The target is a bacterial HAD hydrolase family protein.

Target sequence: MAHAAQSNGFPVDIALVVFDFDGVMTDNTVKVFADGNEYVEVNRSDGLGIDSLRKAGVPMMVLSTEQHPVVAARCAKLRLPCHQGIADKLEFLKEYLKNEGIAPEHVAYLGNDINDLACLSFVGFGVVVADAHQDVLPAADVVLTQKGGKGAVREFCDKLLAARHS

Starting binder sequence: SLPGAPTDAEYDQMEQKGFEAAKAYAEENGVDLTDEELADLIENIDDYADDEELYAVYYQYMKAVAEEYERIMDELMKAAAQ

Backbone model:
């Protein structure tokens, strides 16, 4: 990918941020009740970071293979566009960017595991959480210091915002 | 801006549909919640994490939000493709 202009290792020209959900906005665990209902925990401070990027005019969305309604419910609370139940995230992302006229070099993608590898390699700015699977680390331009569901999204938002203000 | 983003009114509609579905489920299943208690459950689910009965009510909230979100996003994606 072509190099983007950067400050403090973060690009200044991101046109879209794409978040994976499980293992990025969550710690990749689920509580399963006896009736099969599922609960995942999310990080409240991520919402503050997302709101700050929204106010700065940074488009964002969630892209997830997960079908559970928690993804859409969390995205609705965050007022984020949500694309869940997506079996092939790379094919979806390619088509999405083509239709929107967005060059991949201006996309940031946050992931944590093997099913993110193709997207991490495709975008101009691949980002992984501190506890990401070891096999995706080589595809990351940045490894965050915070773990998924434990502040990684907030850290990303703060750093991107700081880079855009420099 | 990107085409396909829900408006604030559409997000409010998702929340309302979720609330109404959860309320209907609670009434149908004998879970005694005032509107205020239901709103508190939805906003503060982590405080109720081990209560399976209340979590079933919350699940109906999530399901209805997700269904409405999918409907709205399908419409927005169709509009953006034209």
């Amino acid at each position: 990918m072509a190099h983007a202009a950067q400050s403090n290792g973060f690009p200044v020209d991101i046109a879209l941020v794409v978040f994976d959900f499980d293992g990025v906005m969550t710690d990749n665990t689920v509580k399963v009740f006896a009736d099969g209902n599922e609960y995942v925990e999310v990080n409240r401070s991520d919402g503050l970071g997302i709101d700050s990027l929204r106010k700065a005019g940074v488009p964002m969305m969630v892209l997830s293979t997960e079908q559970h309604p928690v993804v859409a419910a969390r995205c609705a609370k965050l007022r984020l566009p949500c694309h869940q139940g997506i079996a092939d995230k790379l094919e979806f992302l390619k088509e999405y960017l083509k239709n929107e006229g967005i060059a991949p070099e201006h996309v940031a993608y946050l992931g944590n595991d093997i099913n993110d590898l193709a997207c991490l390699s495709f975008v101009g700015f691949g980002v992984v959480v501190a506890d990401a699977h070891q096999d995706v680390l080589p595809a990351a331009d940045v490894v965050l210091t915070q773990k998924g569901g434990k502040g990684a999204v907030r850290e990303f938002c703060d750093k991107l915002l700081a880079a855009r203000h420099s | 801006s990107l085409p396909g983003a829900p408006t604030d009114a559409e997000y409010d509609q998702m929340e309302q549909k979720g609330f109404e579905a959860a309320k209907a489920y609670a009434e149908e299943n004998g879970v005694d919640l005032t509107d205020e208690e239901l709103a508190d459950l939805i906003e503060n689910i982590d405080d109720y994490a081990d209560d399976e009965e209340l979590y079933a009510v919350y699940y109906q909230y999530m399901k209805a939000v997700a269904e409405e979100y999918e409907r709205i996003m399908d419409e927005l994606m169709k509009a953006a493709a034209q």

All structures here are models of the binder with its target, and every outcome is a prediction drawn from them rather than a measurement.

## Design 1: D12E

Binder Asp12, in helix 1, formed a salt bridge with target Arg79. Lengthening it to glutamate left predicted binding about the same. Glu12 made the same bridge, suggesting that either acid could reach the arginine. The starting sequence remained the working design.

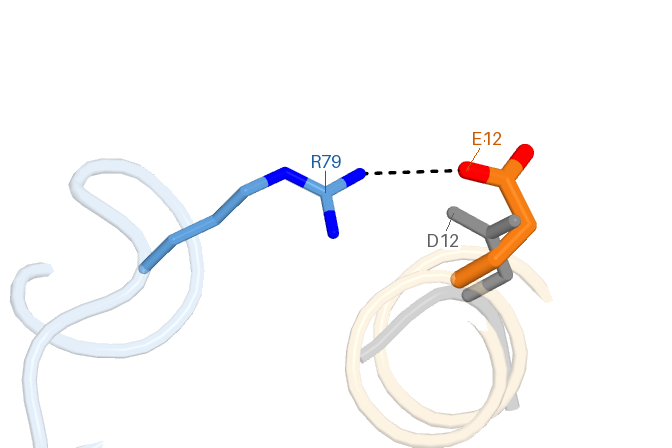
D12E beside target Arg79, with the old side chain in gray, the new one in orange and target residues in blue. Dashes in these pictures mark polar contacts in a single prediction; the text counts only contacts that most of the models share.

## Design 2: E43Q

This edit removed the charge from binder Glu43 in helix 2, which paired with target Lys77. The design came out level in the prediction and was not kept. Gln43 only grazed target Arg44 and Lys77, so the salt bridge had probably contributed little.

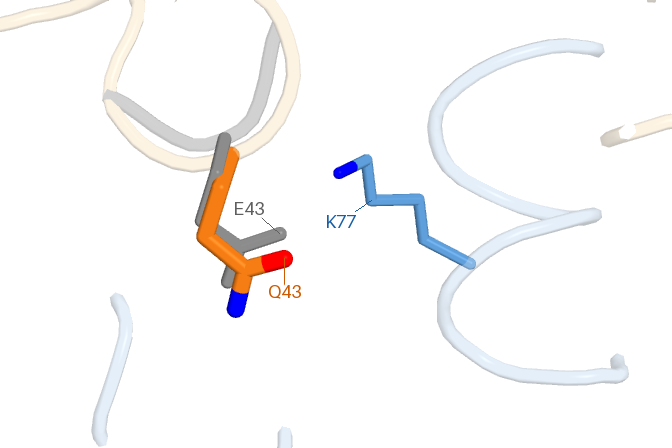
E43Q shown with target Lys77.

## Design 3: A5L/Y59W

Two binder residues were enlarged: loop residue Ala5, which brushed target Pro81, and Tyr59 in helix 3, which rested against target His68 and Pro69. The pair was predicted to impair binding and was dropped. The model could not place this binder reliably, leaving no new contacts to interpret. Added bulk may have spoiled the fit, but neither edit could be blamed individually.

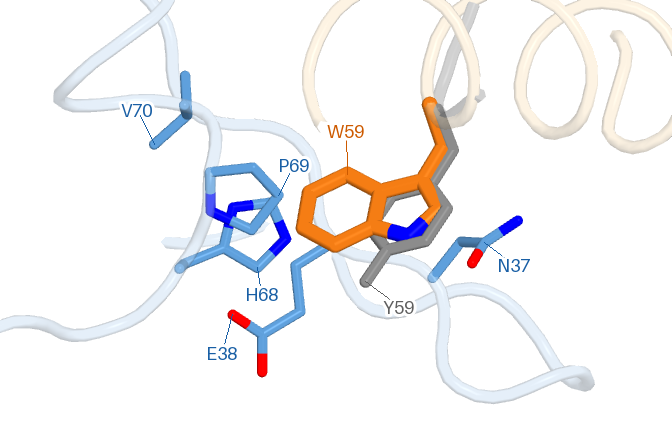
Y59W laid onto the earlier design's pose, with target Asn37, Glu38, His68, Pro69 and Val70.

## Design 4: D46V

Binder loop residue Asp46 hydrogen-bonded to target Tyr39 but sat near the like charge of target Glu41. By the model, the valine design was about as likely to bind as the working design, so aspartate stayed. Val46 lay against Glu41, and relief from repulsion may have offset the lost hydrogen bond.

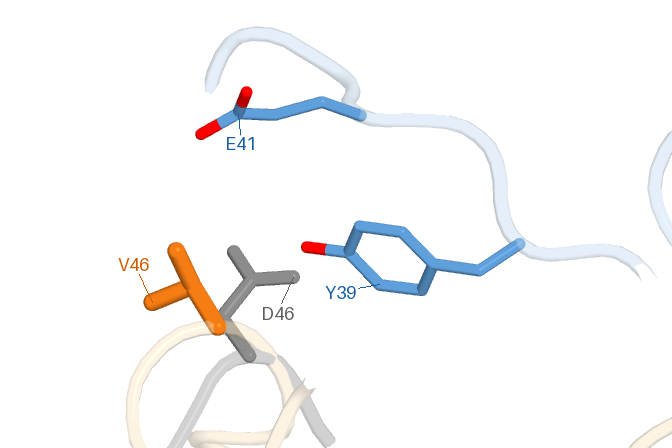
D46V with target Tyr39 and Glu41.

## Design 5: L2K

Lysine replaced Leu2, which leaned on target Glu100 from the binder's N-terminal loop. The prediction hardly moved, and leucine was retained. Lys2 formed a salt bridge with Glu100, but charged groups give up favorable contacts with water when they pair, which may have cancelled the benefit.

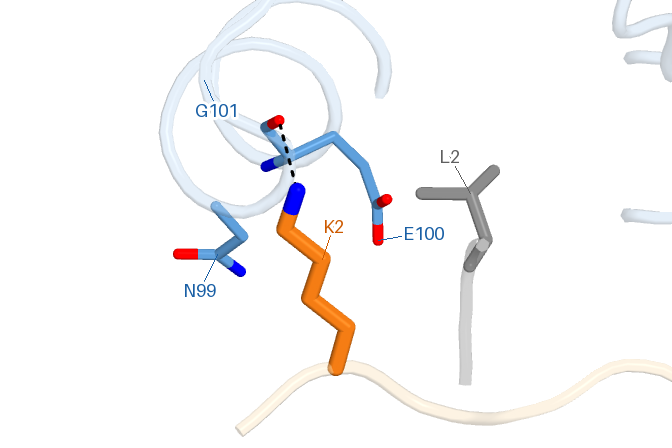
L2K with target Asn99, Glu100 and Gly101, the old binder laid onto the new pose.

## Design 6: M62L

Binder Met62, in helix 3, nestled against target Val70 and Ala73. Switching to leucine made no clear difference to predicted binding and was not adopted. The shorter, branched side chain only skimmed target Pro69, Val70 and Ala73, so this nonpolar patch seemed to tolerate looser packing.

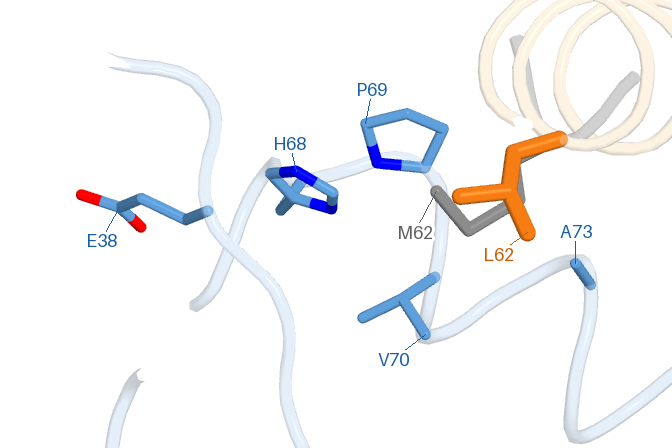
M62L among target Glu38, His68, Pro69, Val70 and Ala73.

## Design 7: A56S

This edit added a hydroxyl to binder Ala56 in helix 3, which lightly touched target Asn37. The result roughly tied with the working design in the prediction and was set aside. Ser56 hydrogen-bonded to target Asp35, perhaps merely replacing a bond to water.

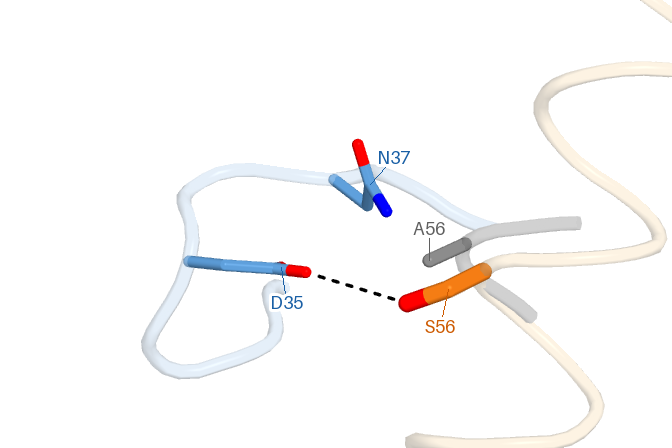
A56S near target Asp35 and Asn37.

## Design 8: D50E

Binder loop residue Asp50 made a salt bridge with target Lys31. With glutamate there, predicted binding was essentially unchanged, and the working design stood. The bridge persisted, suggesting that a small change in length was easily accommodated.

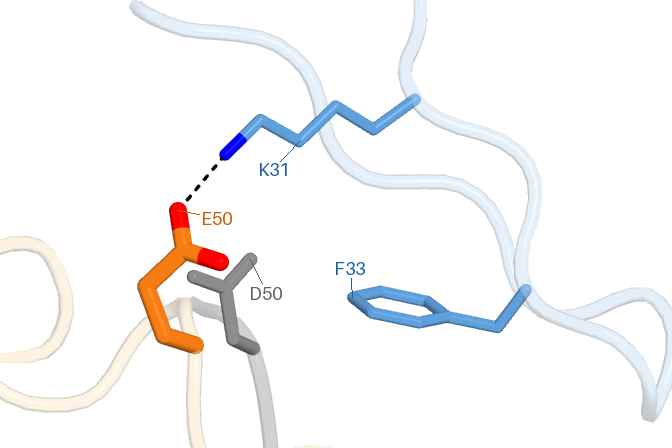
D50E alongside target Lys31 and Phe33.

## Design 9: M62Y

Binder Met62, on target Val70 and Ala73, was next exchanged for an aromatic residue. This design came out behind in the prediction, so methionine stayed.

Tyr62 hydrogen-bonded to the backbone of target Glu38 and contacted target Tyr39, His68, Pro69, Val70 and Ala73. Elsewhere, binder Met14 reached target Ala76, while binder Tyr59 lost its packing against Pro69. The larger ring may have crowded out its neighbor, a reminder that additional contacts need not mean a better fit.

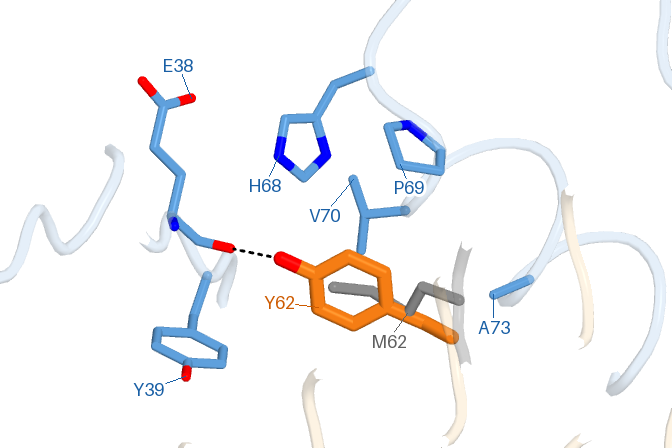
M62Y with target Glu38, Tyr39, His68, Pro69, Val70 and Ala73.

## Design 10: P3K

Pro3, in the binder's N-terminal loop, rested on target Glu100. Replacing it with lysine was predicted to improve binding, and P3K entered the working design.

Lys3 still lay against Glu100, but now also hydrogen-bonded to it through its own backbone and formed a hydrogen bond to the backbone of target Asn99. Proline lacks a backbone NH and restricts the chain's shape, so its removal may have mattered as much as the added charge.

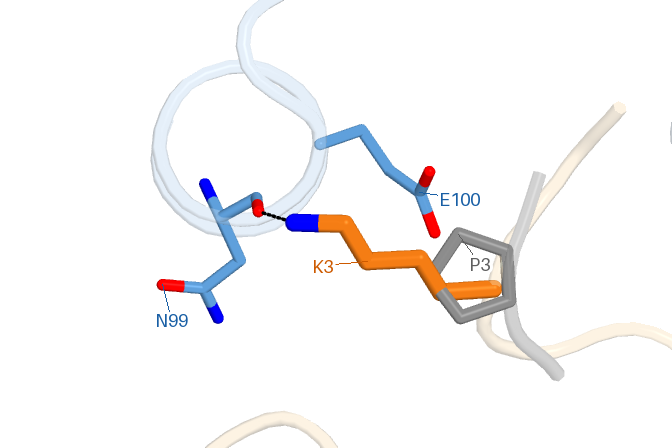
P3K beside target Asn99 and Glu100.

## Design 11: D12Y

Tyrosine took the place of binder Asp12, the helix 1 partner of target Arg79. By the model, this design was less likely to bind, and it was discarded. Tyr12 made only glancing contact with Arg79. Binder Asp8 also lost its backbone hydrogen bond to that arginine, and binder Tyr69 lost contact with target Cys75. Since glutamate had been tolerated, the missing charge or the ring's bulk was the likely cause.

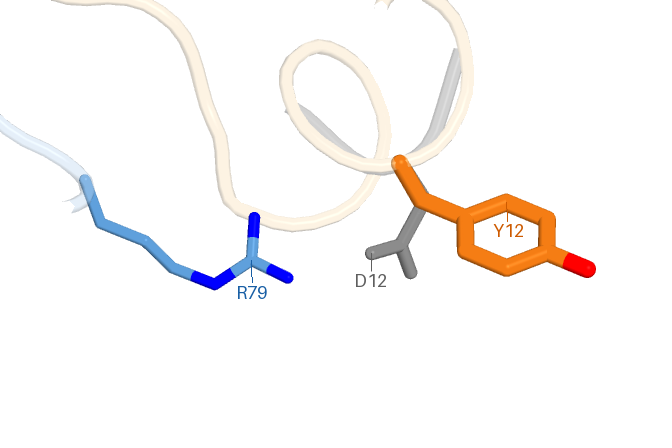
D12Y shown with target Arg79.

## Design 12: Y11R/D46R

Arginine replaced two binder residues. Tyr11, in helix 1, lay against target Ala76 and Arg79 and hydrogen-bonded to the target backbone at Arg79 and Leu80. Loop residue Asp46 bonded to target Tyr39, close to target Glu41.

The design came out far behind in the prediction and was not kept. No dependable arrangement of the complex emerged. Trading a well-seated ring for a positive charge beside Arg79 was a plausible cause, although the effects of the two edits could not be separated.

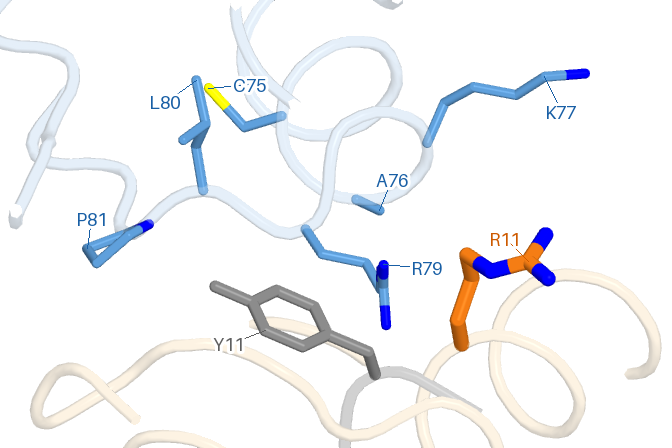
Y11R among target Cys75, Ala76, Lys77, Arg79, Leu80 and Pro81.

## Design 13: L2H

In the working design, which now carried P3K, binder loop residue Leu2 was tucked against target Leu16, Pro59, Tyr96 and Glu100. Histidine here was predicted to impair binding, so leucine stayed.

His2 kept only the Pro59 contact, and binder Lys3 lost its hydrogen bonds to target Asn99 and Glu100. Leucine probably anchored the loop in this largely nonpolar site. The neutral L2K edit had been tested before these wider contacts formed, when there was apparently less to lose.

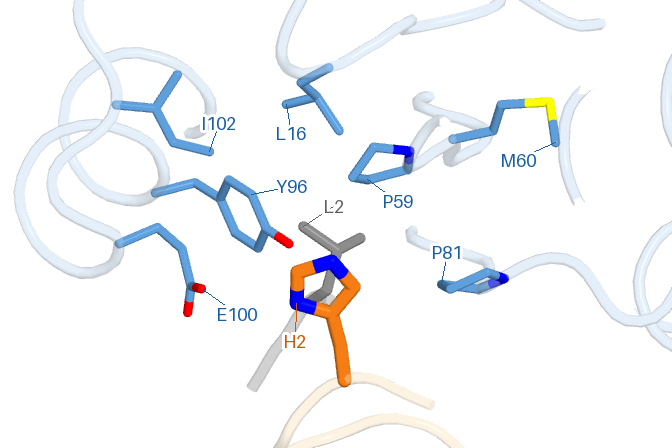
L2H with target Leu16, Pro59, Met60, Pro81, Tyr96, Glu100 and Ile102.

## Design 14: E10H/D46E

Binder Glu10, in helix 1, had no consistent contact with the target, while binder Asp46 still bonded to target Tyr39 near target Glu41. Changing them to histidine and glutamate, respectively, put the design ahead in the prediction, and both edits were carried forward.

His10 likewise found no steady partner, whereas Glu46 formed a salt bridge with target Arg44. The longer acid may have exchanged repulsion for attraction, but neither edit was tested alone, so the credit belonged to the pair.

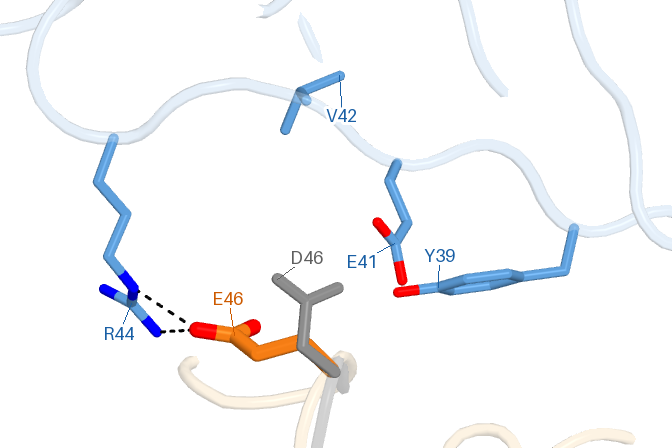
D46E with target Tyr39, Glu41, Val42 and Arg44.

## Design 15: Y69N

Binder Tyr69, in helix 3, contacted target Ala72, Pro81 and Cys82 and hydrogen-bonded to the target backbone at Leu80 and Cys82. With the smaller asparagine, the binder was far more likely to bind, by the model, and became the working design.

Asn69 retained the Ala72 contact and the bond to Cys82. Binder Met73 now settled onto target Pro81, binder Glu15 paired with target Arg79, and the backbone of binder Gly4 bonded to target Glu100. Lost were binder Leu2's contact with target Tyr96, binder Asp8's salt bridge with Arg79, and binder Ile42's backbone bond to target Lys77. Removing the ring may have let the binder reseat itself, though this mixed exchange did not fully explain so large a gain.

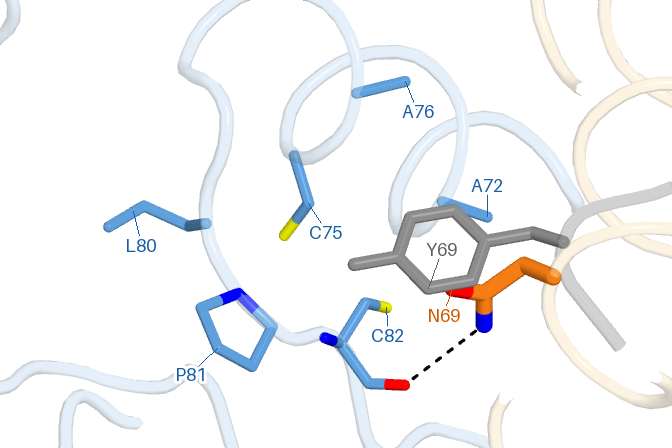
Y69N among target Ala72, Cys75, Ala76, Leu80, Pro81 and Cys82.

## The resulting design

The best design carried P3K/E10H/D46E/Y69N. It came out far ahead of the start in the prediction, with a confidently modeled interface.

Final binder sequence: SLKGAPTDAHYDQMEQKGFEAAKAYAEENGVDLTDEELADLIENIEDYADDEELYAVYYQYMKAVAEENERIMDELMKAAAQ

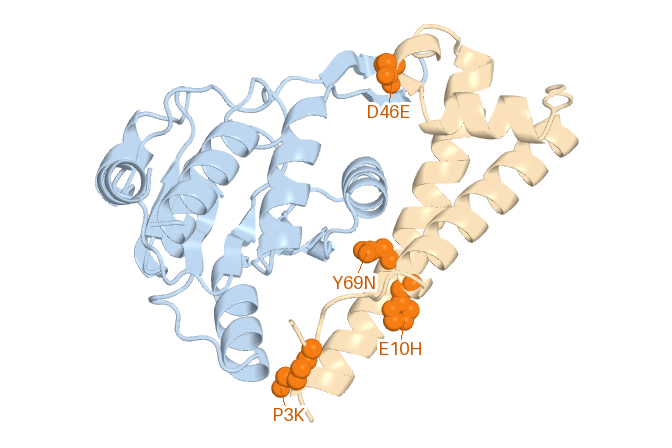
The whole final complex, with the target in pale blue, the binder in pale orange and side chains that differ from the start as orange spheres.

## What the predictions favored

At the binder's N-terminus, the predictions favored nonpolar Leu2 against target Leu16 and Pro59, followed by a residue such as Lys3 whose backbone could bond to target Glu100. In helix 1, the best design kept Tyr11 against target Ala76, Arg79 and Leu80, with acids at binder positions 12 and 15 facing that arginine. Binder Glu46, introduced together with His10, met target Arg44. Either acid at binder position 50 suited target Lys31, while the charge at binder position 43 appeared dispensable.

Helix 3 supplied much of the packing. Binder Tyr55 lay on target Phe33 and Tyr39, binder Tyr59 on target His68 and Pro69, and binder Met73 and Met77 around target His83, although none was tested alone. The model preferred an aliphatic methionine or leucine at binder position 62 and a small, polar asparagine at 69.

The predictions argued against tyrosine at binder positions 12, 62 and 69, proline at 3, histidine at 2, and the combinations A5L/Y59W and Y11R/D46R. Overall, they favored acids within reach of the target's arginines and side chains compact enough to let their neighbors settle.